# Substitutions in a minibinder against a CheW-like domain-containing protein

The target was a CheW-like domain-containing protein from *Undibacterium*.

Target sequence: MNNFAAPTDNASSANRQILNELRDEFDLSFSQQAGAGSEQAENFLVLKIAGDPYALRVSEISGLYADRAITALPSPVPELIGLSGFRGQVTPVYDLASLLGYPRAAKPKWIAALRHAAPVALAFEEFHIHLSITAQQITGLEKDSHLHDAIQTEGAVFPIIELHSVLKEIQQRADTARTIKER

Starting binder sequence: MSEEEKEELKKELSELIREANEIFDKHMERLRRFAEEHGDESLYEKLRTYAIIKQFERLMELMEVREEIEKNQ

Backbone model:
Amino acid sequence: MNNFAAPTDNASSANRQILNELRDEFDLSFSQQAGAGSEQAENFLVLKIAGDPYALRVSEISGLYADRAITALPSPVPELIGLSGFRGQVTPVYDLASLLGYPRAAKPKWIAALRHAAPVALAFEEFHIHLSITAQQITGLEKDSHLHDAIQTEGAVFPIIELHSVLKEIQQRADTARTIKER
Amino acid sequence: MSEEEKEELKKELSELIREANEIFDKHMERLRRFAEEHGDESLYEKLRTYAIIKQFERLMELMEVREEIEKNQ
């Protein structure tokens, strides 16, 4: 249902006023808060998967969506939730929690469309924060199949999900399922 | 544009991106406190959802501009 994203009646009037004021203040602050300090930085989304924090590189994402309907599809790949449409493009949506070995998310609110040659998106339960991170804040982890590095902050550690590794595993699982079903 | 001017612009865009995230966090904390004071968690969640998406879209636009400058090196 797209009604929450569009101002369609009087019930949303106060919400729209507050939102317009916040947007205007943000735009003004952005234009007047020119930078101090010039360290090279990379931007991350920190999200929560089964209550645990993880980071995605913004440079690997082409869109972020909330409260989108996903049309379920029967599939031999259990991590595939189904299809959704973004900017007129039909996109397969996978459950990020199950790709990382957690139980499948019951009600994922968020979908990150990936910047990838083929349309693909990952669904997850909860957004946490945006971060701008320098290389000095990134440390190596004992390698996991999808977790190679982490962001180190003063109060938290956020493992970085290696999206190319995740997508490769999806393809391998799909290829294996086809081979087993071969007639 | 000269290579020096390109590098200076990329550095400025990176700084603007970092600062945009910091400003957004401050605004979201103000909004959260407002919602707590008035007991309006549903309004807070709707505004938070919208703001997160808009911040991401703005960051992506700035990053695309920076990448275009790099590609023309």

All structures and binding outcomes described here were predicted computationally, and none came from an assay.

## Trial 1: Lys11Asn

As a result of Lys11Asn, in helix 1, predicted affinity held. Both side chains only grazed target Ser38, so there was probably little to lose here. A salt bridge between binder Arg58 and target Asp27 also disappeared, at no evident cost. The starting design remained the baseline.

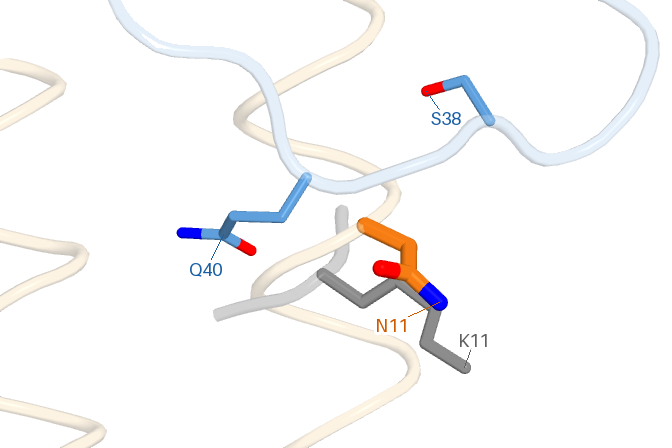
Lys11Asn, with the old side chain in gray, the new one in orange and target Ser38 and Gln40 in blue. Here and below, any dashes link polar atoms that lie close in one sampled model; only those that persist from model to model count as bonds in the text.

## Trial 2: Tyr50Trp

The change Tyr50Trp, in helix 2, made the modelled hold on the target neither tighter nor looser. Tyrosine lay against target Leu19, whereas the larger indole met target Arg23. New contacts elsewhere, including hydrogen bonds from binder Glu15 and His27 to target Ser38 and Glu25, respectively, brought no net benefit, and the substitution was dropped.

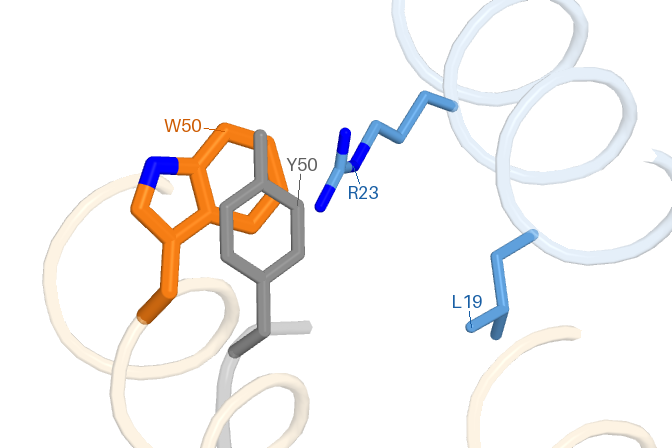
Tyr50Trp, shown with target Leu19 and Arg23.

## Trial 3: Gln55His

As for Gln55His, in helix 2, the binder was predicted to bind far better, and this design became the baseline. Glutamine had rested against target Phe26 and His130, while histidine met target Phe30 in a shifted pose. Binder Asn21 gained a hydrogen bond to target His130, and binder Phe56 gained contact with target Phe127 and His130. Binder Ala20, Leu43 and Phe56 parted from target Phe30, Asn15 and Ile61, respectively.

An imidazole ring can pack well against phenylalanine, but the gain may also have reflected the reseating of the binder against the target's strands.

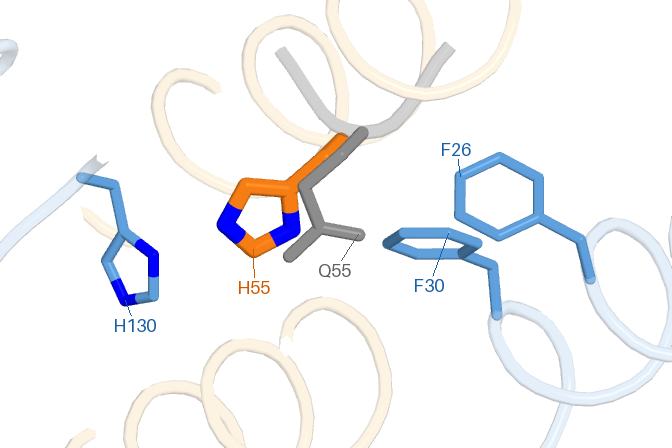
Gln55His, shown with target Phe26, Phe30 and His130.

## Trial 4: Ser14Asn

Introducing Ser14Asn into helix 1 left computed affinity essentially unchanged, and serine was retained. It had only skimmed target Ser38 and Glu39, whereas the longer asparagine reached target Gln40. Binder His27, Leu43 and Tyr50 also picked up contacts with target Leu22, Asn15 and Leu19, respectively, but this extra packing apparently added little.

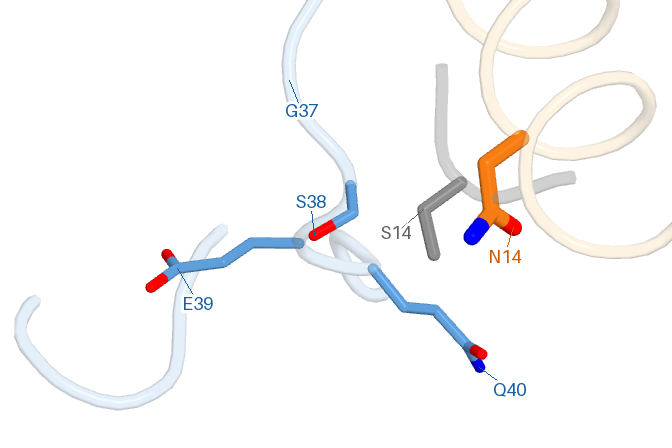
Ser14Asn, shown with target Gly37, Ser38, Glu39 and Gln40.

## Trial 5: Glu67Arg

With Glu67Arg in place, late in helix 2, the binder appeared to match the baseline in predicted affinity. A salt bridge with target Arg115 gave way to contact between two like-charged arginines. Stacking of their side chains or exposure to solvent might have softened the repulsion. Glutamate was kept.

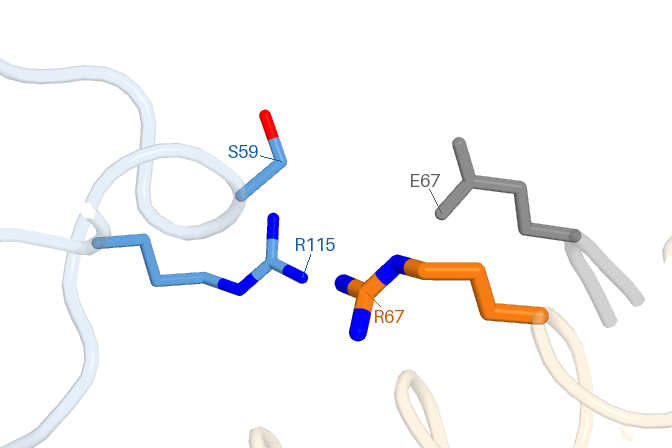
Glu67Arg, shown with target Ser59 and Arg115.

## Trial 6: Arg30Ala

The main finding for Arg30Ala, in helix 1, was that it left the modelled interaction about as strong as before. Arginine had leaned on target Leu22 and formed a salt bridge with target Glu25, while alanine made no lasting contact. Both interactions therefore seemed dispensable. The baseline stood.

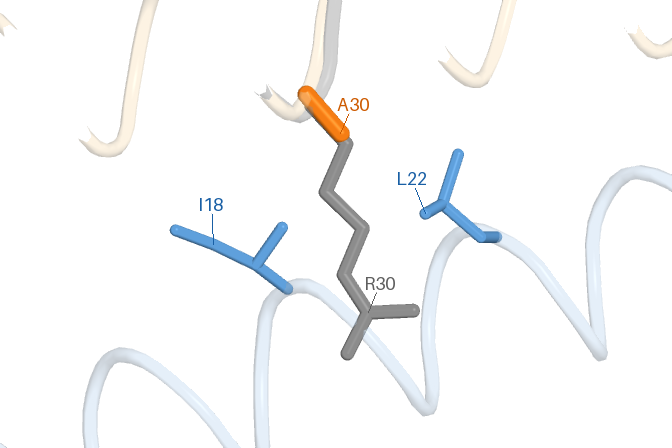
Arg30Ala, with the old binder laid onto the new pose, shown with target Ile18 and Leu22.

## Trial 7: Phe56Met

Following Phe56Met, in helix 2, predicted affinity held steady. Phenylalanine contacted target Leu45, Val58, Leu64, Phe127 and His130. Methionine kept the aliphatic partners but lost the aromatic ones, while binder His55 gained contact with target Phe26. A flexible hydrophobic chain seemed an adequate stand-in on this largely nonpolar patch, although it was not adopted.

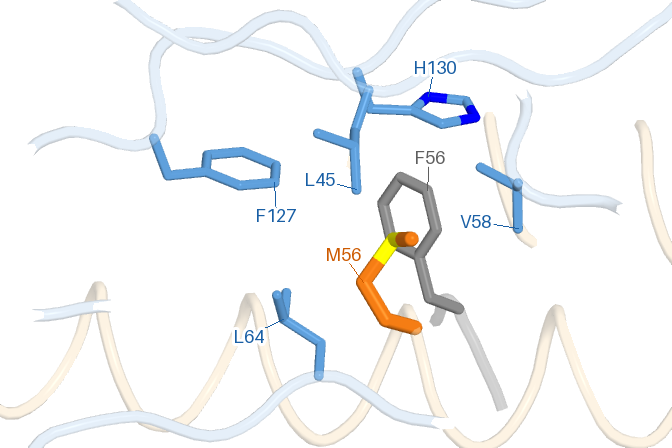
Phe56Met, shown with target Leu45, Val58, Leu64, Phe127 and His130.

## Trial 8: Ile53Glu

The change Ile53Glu, in helix 2, neither tightened nor loosened the computed hold on the target. The pose shifted, and glutamate preserved isoleucine's contact with target Trp110 while also touching target Ala66 and hydrogen bonding to its backbone. That bond may have offset the cost of partly desolvating a charge. Isoleucine stayed.

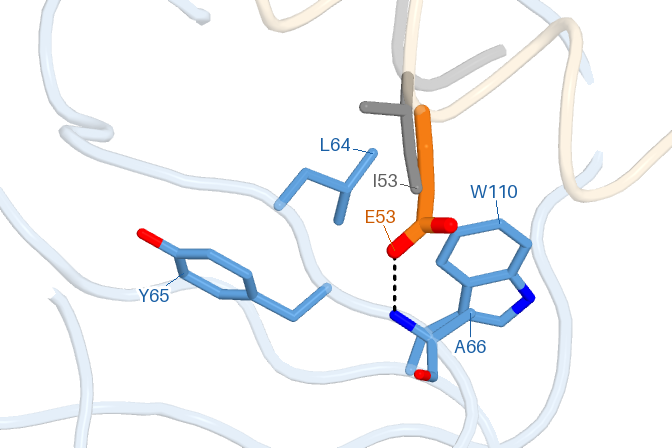
Ile53Glu, shown with target Leu64, Tyr65, Ala66 and Trp110.

## Trial 9: Ile23Asn

As for Ile23Asn, in helix 1, the binder was expected to bind about as well as before, and the baseline was kept. Either side chain lay against target Ser29, suggesting that this small polar partner did not need a hydrophobic neighbor. Binder Ile53 lost its contact with target Trp110 without apparent penalty.

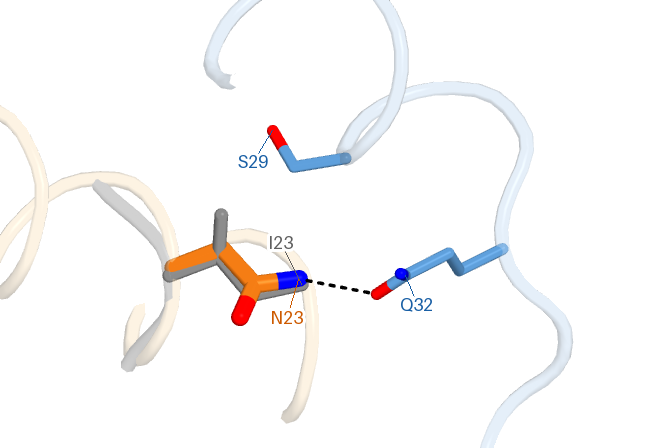
Ile23Asn, shown with target Ser29 and Gln32.

## Trial 10: Glu15Asp

Introducing Glu15Asp into helix 1 left predicted affinity much the same. Glutamate had contacted target Gly35 and Ala36 and hydrogen bonded to the backbone of target Gly37. Aspartate, a methylene shorter, only brushed Gly37, which suggested that the lost contacts had contributed little. It was not carried forward.

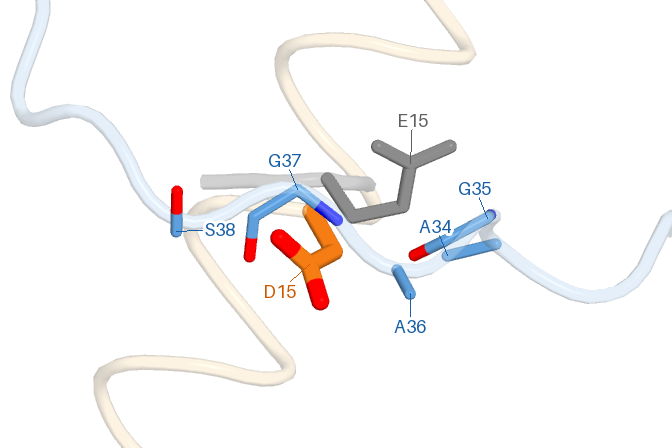
Glu15Asp, shown with target residues Ala34 through Ser38.

## Trial 11: Met60Ile

With Met60Ile in place in helix 2, the binder was predicted to outbind the baseline. Both side chains sat against target Ile61, Ser62 and Gly63, and binder Ile53 newly reached target Ala66. The stiffer, branched isoleucine may have fitted this stretch with less loss of freedom on binding, although the contacts alone did not explain the gain. Gln55His + Met60Ile became the baseline.

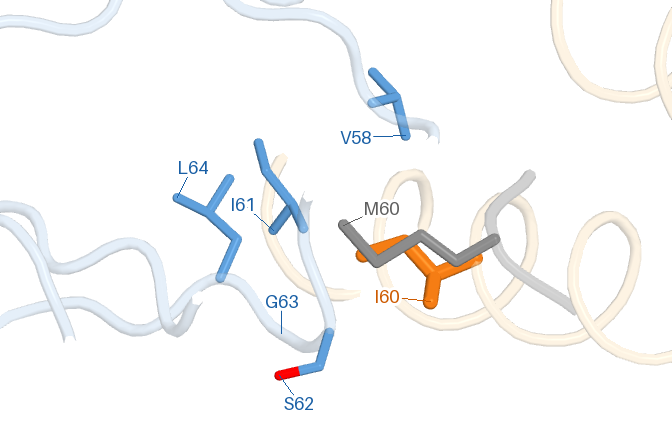
Met60Ile, shown with target Val58, Ile61, Ser62, Gly63 and Leu64.

## Trial 12: Glu19Gln

The point to note about Glu19Gln, in helix 1, was that it left the computed strength of the interaction alone. Glutamate had no persistent partner, and glutamine only grazed target Ser29 in a shifted pose. Charge probably mattered little at so peripheral a position, and glutamate was retained.

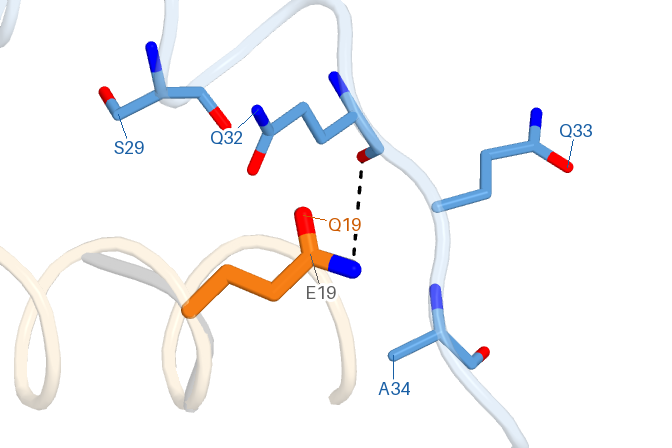
Glu19Gln, with the old binder overlaid on the new pose, shown with target Ser29, Gln32, Gln33 and Ala34.

## Trial 13: Glu64Asn

After Glu64Asn, in helix 2, modelled affinity stayed level. Glutamate had made only glancing contact with target Ser62 and Arg115, whereas asparagine hydrogen bonded to that arginine. Competition from water may have limited the value of a bond to this loop residue. The baseline was unchanged.

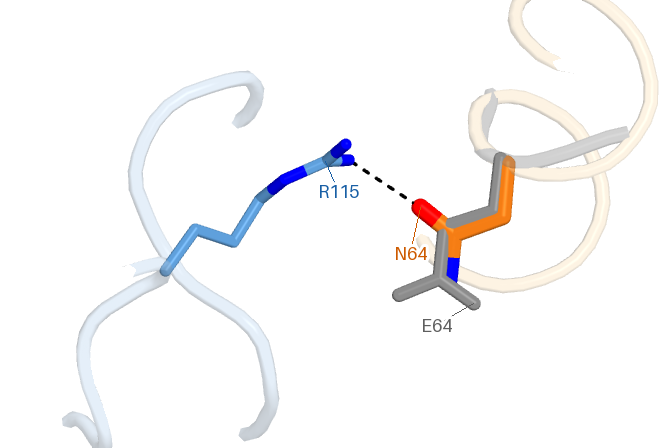
Glu64Asn, with the old binder overlaid on the new pose, shown with target Arg115.

## Trial 14: Thr49Asn

The change Thr49Asn, in helix 2, loosened the predicted hold on the target and was discarded. Threonine had hydrogen bonded to target Lys109 and nestled against both it and target Trp110. Asparagine kept only the tryptophan contact, and a new salt bridge from binder Glu45 to target Lys109 did not make up the difference. Threonine's compact pairing of hydroxyl and methyl groups probably suited these strand residues better than an amide did.

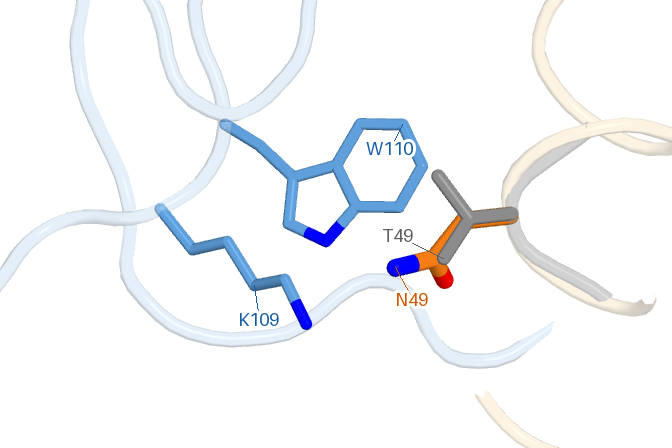
Thr49Asn, with the old binder overlaid on the new pose, shown with target Lys109 and Trp110.

## Trial 15: His27Arg

As for His27Arg, in helix 1, the binder ended up with about the same computed affinity. Histidine had no stable contact with the target, and although the pose shifted, arginine merely brushed target Leu28. Its added length and charge apparently found no useful partner, and histidine was kept.

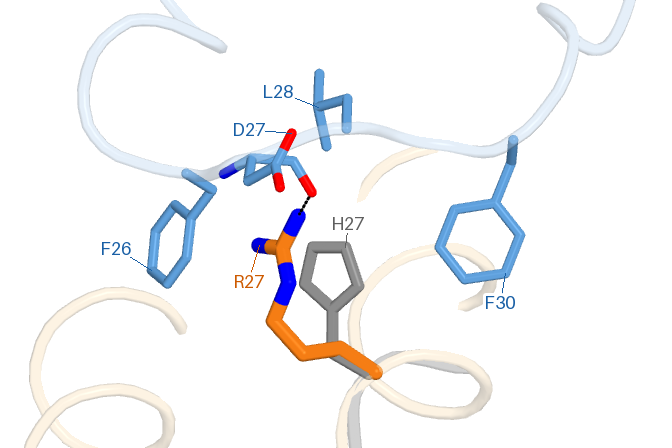
His27Arg, with the old binder overlaid on the new pose, shown with target Phe26, Asp27, Leu28 and Phe30.

## Trial 16: Phe24Ser

Introducing Phe24Ser into helix 1 left predicted affinity about where it was. The phenyl ring had rested on target His130, while serine made no sustained contact. Binder His55 gained contact with that same target histidine, possibly compensating for the missing ring. The substitution was not adopted.

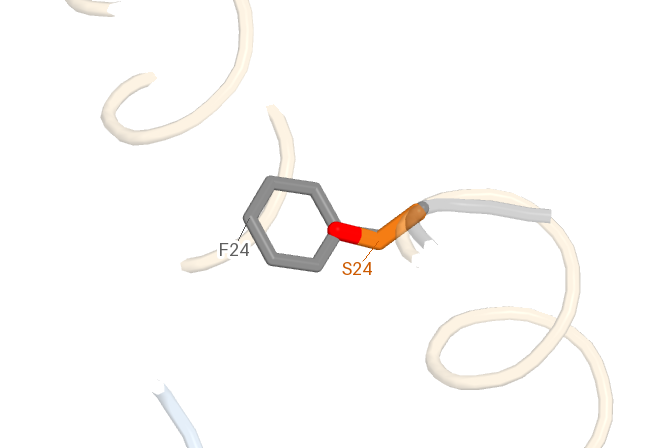
Phe24Ser, with the old binder overlaid on the new pose and no target residue near enough to be drawn.

## Trial 17: Phe56Ala

With Phe56Ala in place in helix 2, the binder fell far below the baseline in predicted affinity, and phenylalanine was retained. Of target Leu45, Val58, Leu64, Phe127 and His130, alanine reached only Leu64, and binder Leu59 also lost contact with target Val58. Since methionine had been tolerated in an earlier baseline, the position probably needed hydrophobic bulk more than an aromatic ring.

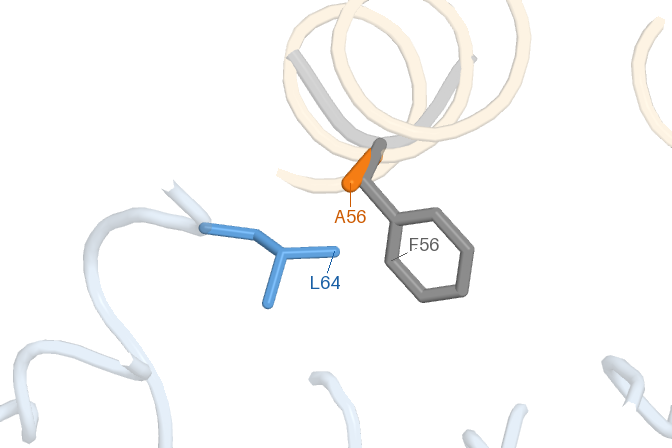
Phe56Ala, with the old binder overlaid on the new pose, shown with target Leu64.

## The resulting design

The best design overall carried Gln55His + Met60Ile. It was predicted to bind far better than the starting design, and its interface was modelled with confidence.

Final binder sequence: MSEEEKEELKKELSELIREANEIFDKHMERLRRFAEEHGDESLYEKLRTYAIIKHFERLIELMEVREEIEKNQ

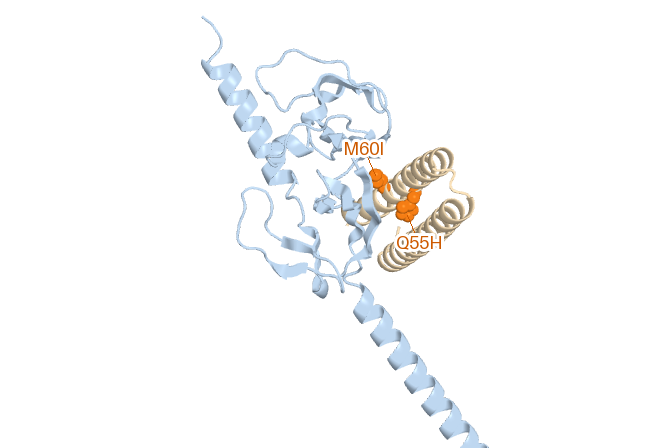
The whole final complex, with the target in pale blue, the binder in pale orange and the Gln55His + Met60Ile side chains as orange spheres.

## What the predictions favored

The predictions favored a binder that laid helix 2 across the target's strands and neighboring loops. Binder position 56 called for a large hydrophobic side chain, phenylalanine or methionine, against target Leu45, Val58 and Leu64. Isoleucine was preferred to methionine at position 60, and threonine to asparagine at position 49, beside target Lys109 and Trp110. Histidine at position 55 gave the largest predicted gain, perhaps by influencing the pose, since it was not among the final design's steady contacts.

Several untested binder residues also lined the final interface. Ile52 met target Trp110 and Phe127, and Leu59 and Met63 met target Val58. Binder Arg48 hydrogen bonded to the backbone of target Phe127 and His128, and binder Asn21 and Asp25 to target His130.

The substitutions tried in helix 1, and at binder positions 50, 53, 64 and 67, made little predicted difference even when they added or removed polar bonds. The changes the predictions argued against were shrinking the hydrophobic side chain at binder position 56 and giving up the combined hydrogen bonding and packing of binder Thr49.